A binder for this site on a MarR family transcriptional regulator from Pseudonocardia had to reconcile two kinds of chemistry. The mostly helical surface offered aromatic and aliphatic side chains beside arginines and acidic residues, which are costly to bury without polar partners. Nothing was tested at the bench, and all structures and binding effects were computed.

Target sequence: MSDPFFESRPEHMPLGKLVSWVGGAMQSYYRRSVARHGVTGTAIGVLGALAHAEGLSQRELAGRVGVTPATLTPVLDTLEQEGRIGRERDTSDRRIVRLWITDDGRTHLRTVFTEVAATFRAQMPQPPPEHEPIIREYLVAVLAAVSQDSGSGPGRHAAGDEPTGKGAER

Starting nanobody: QVQLVETGGGLVQPGGSLKLSCAASGSISSSMFPGWYRQAPGKQRELVATMTGGRAYISEDSVKGRFTISRDNAKNTVYLQMNSLKPEDTAVYYCNALSVGFFGEDYWGQGTQVTVSS

Predicted complex (target, then binder):
Amino acid sequence: MSDPFFESRPEHMPLGKLVSWVGGAMQSYYRRSVARHGVTGTAIGVLGALAHAEGLSQRELAGRVGVTPATLTPVLDTLEQEGRIGRERDTSDRRIVRLWITDDGRTHLRTVFTEVAATFRAQMPQPPPEHEPIIREYLVAVLAAVSQDSGSGPGRHAAGDEPTGKGAER
Amino acid sequence: QVQLVETGGGLVQPGGSLKLSCAASGSISSSMFPGWYRQAPGKQRELVATMTGGRAYISEDSVKGRFTISRDNAKNTVYLQMNSLKPEDTAVYYCNALSVGFFGEDYWGQGTQVTVSS
């Protein structure tokens, strides 16, 4: 502690700022957890997108992952070299290269995400059961408030790995 | 919240068949991928079958042609049809639903025992 005048303490933050800071920290935690399995957030995002919708062009995939097509090129090359995706020319328009997740890619995707989920469950603190309903009620209300001004809502943005109250409003 | 319950396990002779069911309570998001895993005694849990984008995929070579995964959306249920069962198929079978993405969720059933023995 070398400069107390620039100290930022979670215990003193307004709750709204604290929620925002926790959100950012959770995103960083997620990226590190995925990286421990030897994949980047972009790479795992590519596999996830192709698992949902095979046969995407590179432009379509870039849009879903939230990056430029140029940013995807080295990621796709690595994934193909690893046997996680395949490429083939579109039968209707041979100027278009379509991308597919392979069987190994599907298995790798599930392995990474089941381990990430298990690690998250093991490491995240759980509130006392009597506090959980109060905490949940507050967080759901915050989510509803900030989502009313946006058509995309924080938990539905595809640009990053941003799950919020998964499955729907809670 | 999603809860998964497996049924259909049991004791069967070699060459027999079983159909496992995984009923989900609550809404399963269309972004979730159902899967079946198995864990034999002393071994790690392994993926057996999954559905991605509505397509079935059998991940274990030893069960290809013998196992089939399917889904009944009206009943919110996923099935694993297991034919020509062998003693090496003996394991606890787990249903799983996986949401891929930022802080993806996975849900697991309690498992159902399948024993293939004469």

Residues were numbered sequentially along each chain, not by an antibody scheme. Initially, the binder's CDR3 covered target Y30, F113 and F120, while residues from all three CDRs and the framework surrounded target R110. A script chose mutations and applied them to the best design so far, called the template.

## Mutant 1: across the CDRs

The S31→A, F33→P, T50→L, F102→V mutant's predicted affinity decreased sharply. In the template, binder F33 and T50 hydrogen-bonded to target R110, and binder F102 lay against target M26 and Y30. Losing two aromatic rings and the threonine hydroxyl could have hurt, but the mutant could not be placed reliably, and no single mutation could be blamed.

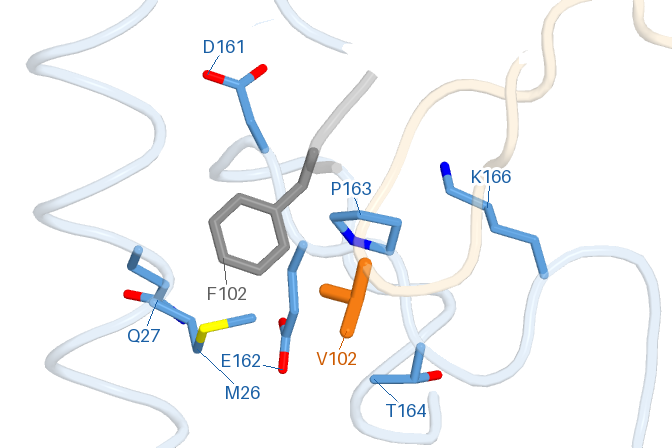
F102→V is overlaid on the template's pose near target M26, Q27 and D161, with the old side chain gray, the new orange and target residues blue. Here and below, any dashes link polar atoms that lie close in one sampled model; a bond that most other predictions lack is treated as absent in the text.

## Mutant 2: position 35

Honestly, G35→R looked like a large step backward in predicted binding. The glycine had only grazed target R110. No dependable complex emerged, but a second arginine there would probably bring crowding and charge repulsion.

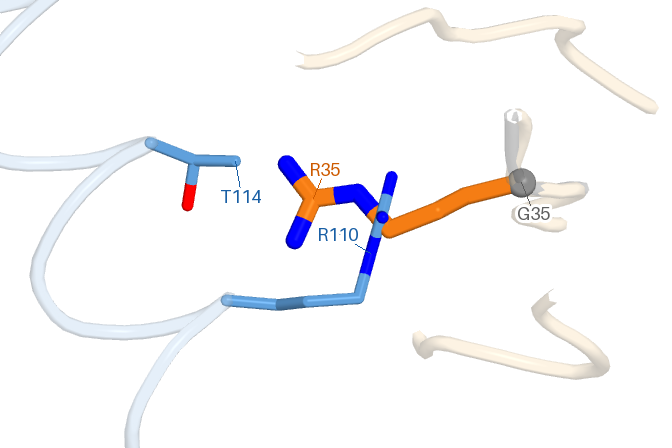
G35→R is overlaid on the template's pose beside target R110 and T114.

## Mutant 3: CDR2 and position 103

For T50→K, T52→I, R55→L and F103→W, computed binding showed a heavy loss. Binder T50, T52 and R55 had made polar bonds to target R110, R106 and E54, respectively. Their replacements seemed poorly suited to those partners, although the new binding mode was uncertain.

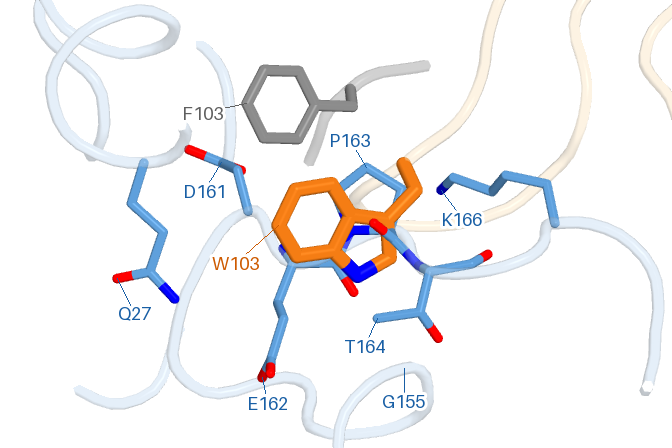
F103→W is overlaid on the template's pose near target Q27, D161 and P163.

## Mutant 4: charges and rings

With R55→F, Y57→K, S99→D and F103→Y, predicted affinity fell. Phenylalanine could not keep binder R55's salt bridge to target E54, but without a trustworthy structure this remained only one possible cause.

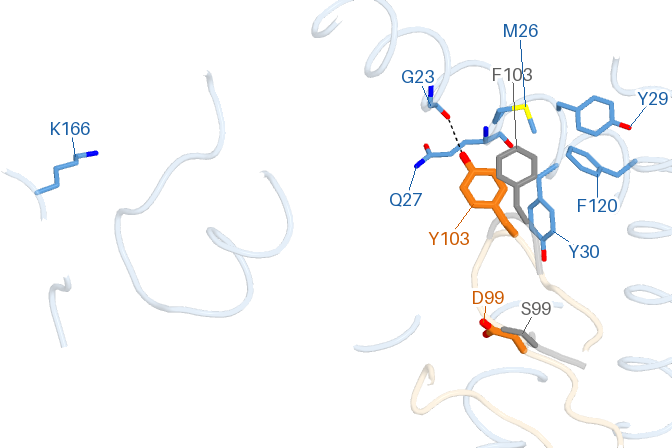
F103→Y and S99→D appear with target M26, Y30 and F120.

## Mutant 5: position 100

The V100→I mutant's modelled affinity was maintained. Both side chains rested against target L109 and F113, so the extra carbon found no new partner. The template kept valine.

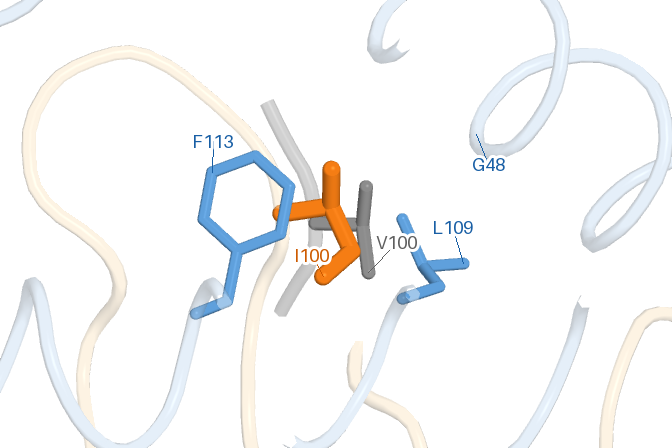
V100→I appears with target G48, L109 and F113.

## Mutant 6: position 33

F33→R looked like a major setback for predicted binding. The CDR1 phenylalanine had leaned on target A51 and H52 while its backbone bonded to target R110. The mutant's placement was unresolved, but a cation was plausibly a poor substitute so near target R106 and R110.

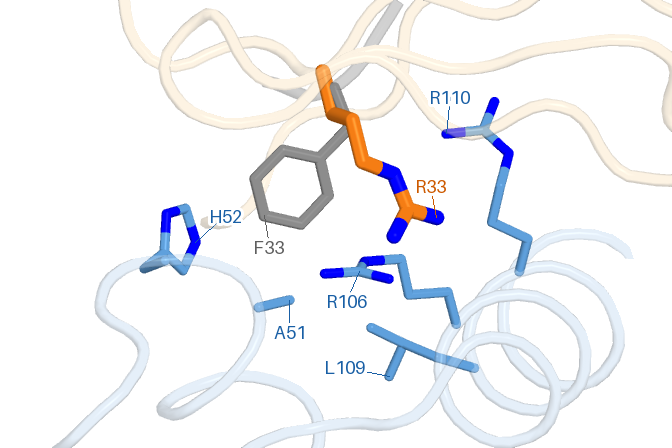
F33→R is overlaid on the template's pose among target A51, H52, R106 and R110.

## Mutant 7: position 104

For G104→P, the computed result was a large gain in binding. The CDR3 glycine had merely brushed target A117, whereas proline nestled against target Y30, F113, V116, A117 and F120. Its ring probably filled a hydrophobic hollow and may also have stiffened the loop. Binder F103 additionally reached target M124, and target L109 traded contact with binder V100 for F33. This mutant became the template.

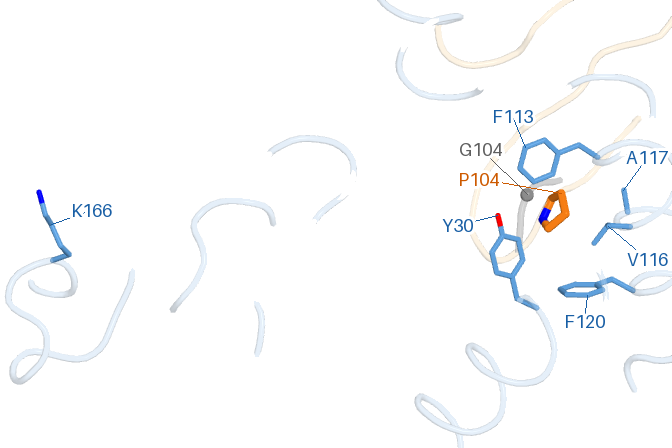
G104→P appears with target Y30, F113, V116, A117 and F120.

## Mutant 8: CDR1 and CDR3

With F33→D, N96→Y, L98→Y and F102→M, expected affinity fell steeply. Binder F33, N96 and L98 had all contacted target R110. Two tyrosines might have crowded it, and aspartate lacked F33's nonpolar surface, but no reliable structure supported either explanation.

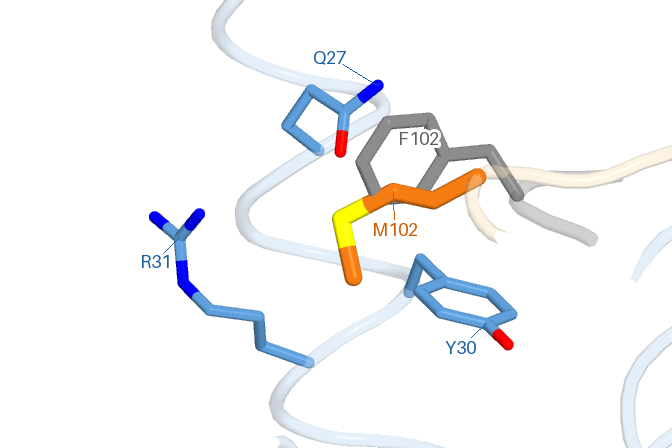
F102→M appears with target Q27, Y30 and R31.

## Mutant 9: CDR2 and CDR3

The S59→N, N96→Q, S99→R, V100→I mutant's predicted affinity increased. The longer Q96 kept the hydrogen bond to target R110 and added one to T114, while binder I100 reached target H52 and A159 as well as F113. Binder N59 and R99 made little contact, and Y37 and T50 lost their hydrogen bonds to target R110. No mutation could be credited alone, and all four entered the template.

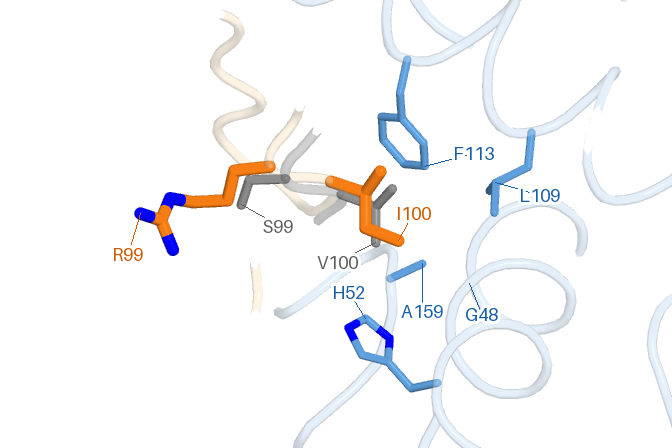
V100→I and S99→R appear with target H52, F113 and A159.

## Mutant 10: position 28

Honestly, I28→L looked like a wash in the predictions. Neither isomer at this CDR1 position engaged the target consistently, and the template was unchanged.

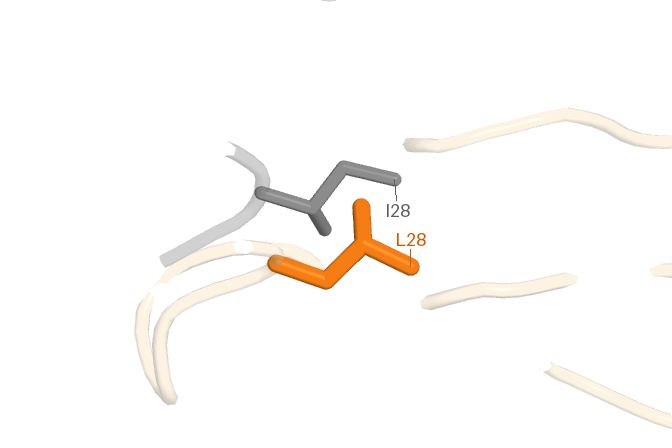
I28→L is shown with no target residue near enough to draw.

## Mutant 11: position 31

For S31→H, computed binding was on a par with the template. Histidine, like serine, only skimmed target H52 from CDR1, and it was not kept.

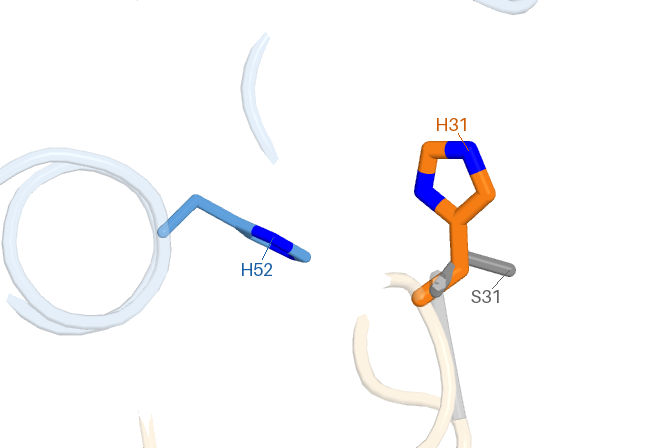
S31→H appears beside target H52.

## Mutant 12: position 33 and mid-CDR3

With F33→S, I100→F, G101→E and P104→F, predicted affinity fell. Binder S33 hydrogen-bonded to target R110 but gave up the ring's contacts with target A51 and H52. Binder F104 reached target Y30 and V34, yet neither it nor F103 retained target F120. The larger rings apparently did not offset these losses.

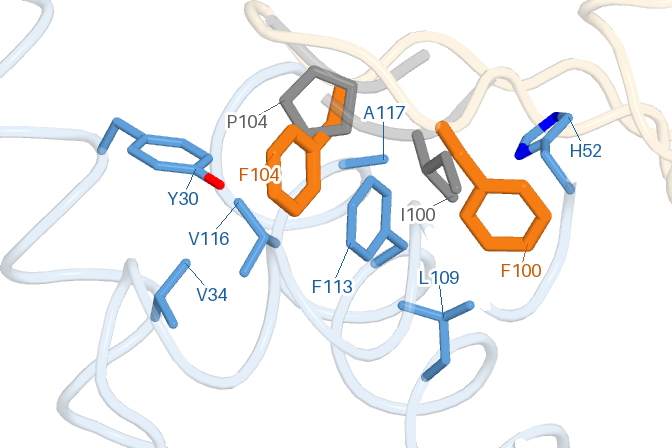
P104→F and I100→F appear with target Y30, V34, L109 and F113.

## Mutant 13: position 33 and late CDR3

The F33→N, P104→Y, E105→D, D106→I mutant's modelled affinity decreased greatly. Binder N33 kept only the backbone bond to target R110, and binder Y104 found no stable contact. Isoleucine bonded to target R121 through the backbone but could not replace aspartate's salt bridge. Any of these losses could have contributed.

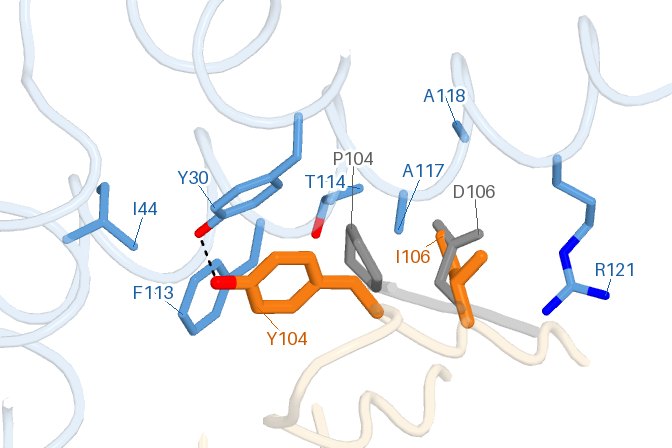
P104→Y and D106→I appear with target F113, A117 and R121.

## Mutant 14: position 57

Y57→K looked like an even trade in predicted binding. The CDR2 tyrosine had lain against target R106 and hydrogen-bonded to it, while lysine met target D103 instead. Binder T52 and R55 picked up contact with that arginine, perhaps compensating. The template kept tyrosine.

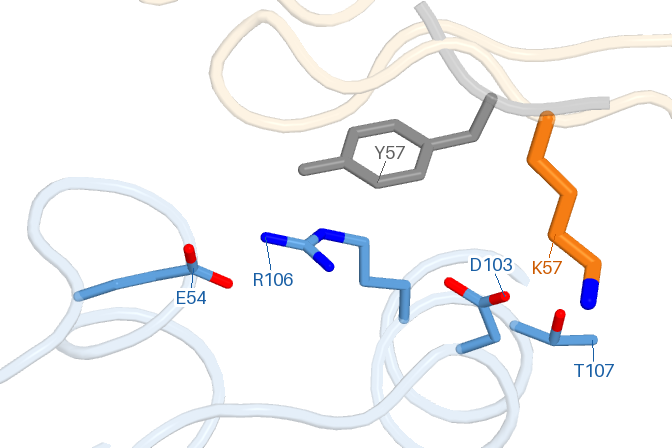
Y57→K appears with target D103, R106 and T107.

## Mutant 15: position 103

For F103→G, the computed result was a loss of affinity. The CDR3 ring had covered target M26, F120 and M124, whereas glycine scarcely reached target Y30. Burying that nonpolar patch probably mattered, though added loop flexibility may also have hurt.

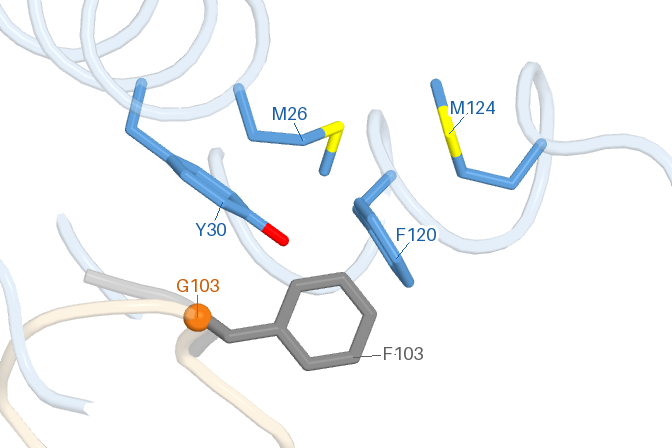
F103→G appears with target M26, Y30, F120 and M124.

## Mutant 16: alanine at 104

With P104→A, predicted affinity fell. Alanine kept contact with target F113 but lost V116, A117 and F120, and the binder shifted. A methyl group seemed unable to supply proline's surface area or backbone restraint.

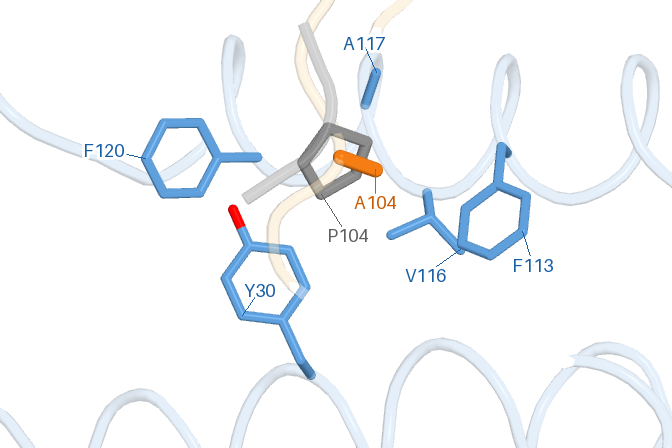
P104→A appears with target F113, V116, A117 and F120.

## Mutant 17: serine at 35

The G35→S mutant's predicted affinity decreased. Binder S35 and T50 both gained hydrogen bonds to target R110, so the contacts did not readily explain the loss. Together with G35→R, it suggested that even a small side chain disturbed the fit around that arginine.

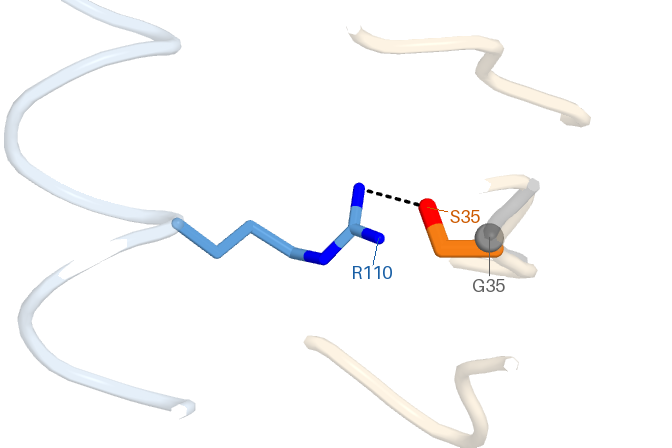
G35→S appears beside target R110.

## What the predictions favored

The best design was mutant 9, which carried S59→N, N96→Q, S99→R, V100→I and G104→P. It was predicted to bind far better than the starting nanobody, with moderate confidence in its interface.

Final sequence: QVQLVETGGGLVQPGGSLKLSCAASGSISSSMFPGWYRQAPGKQRELVATMTGGRAYINEDSVKGRFTISRDNAKNTVYLQMNSLKPEDTAVYYCQALRIGFFPEDYWGQGTQVTVSS

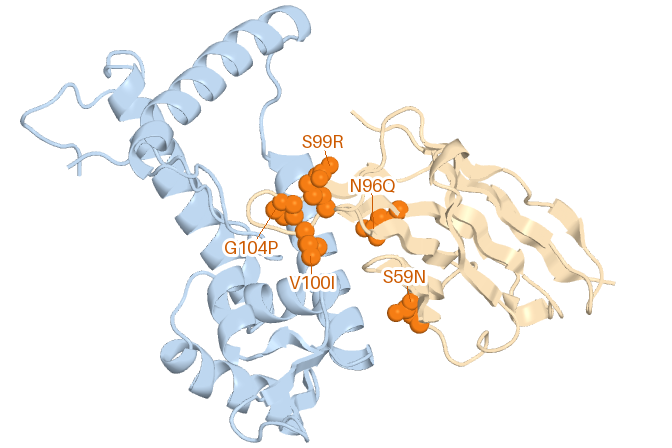
The final complex shows the target in pale blue and the binder in pale orange, with mutated side chains as orange spheres.

On the target's hydrophobic face, from M26 and Y30 across to F113, F120 and M124, the predictions favored well-fitting nonpolar CDR3 residues. The clearest preferences were for compact, rigid proline at binder position 104 and a large hydrophobic side chain at 103. Binder L98, F102 and an aliphatic residue at 100 extended that surface.

Around target R110, they favored keeping the binder's aromatic F33 and leaving glycine at 35, with a hydrogen-bonding amide at 96. Binder R55 and D106 supplied salt bridges to target E54 and R121, although positions 55, 96 and 106 were never varied alone. Binder positions 28, 31 and 57 tolerated the single substitutions tried.

The predictions argued against arginine at binder positions 33 or 35, even serine at 35, and shrinking 103 or 104. Bulky aromatics at 104 also fared poorly, though they were tried only alongside other mutations.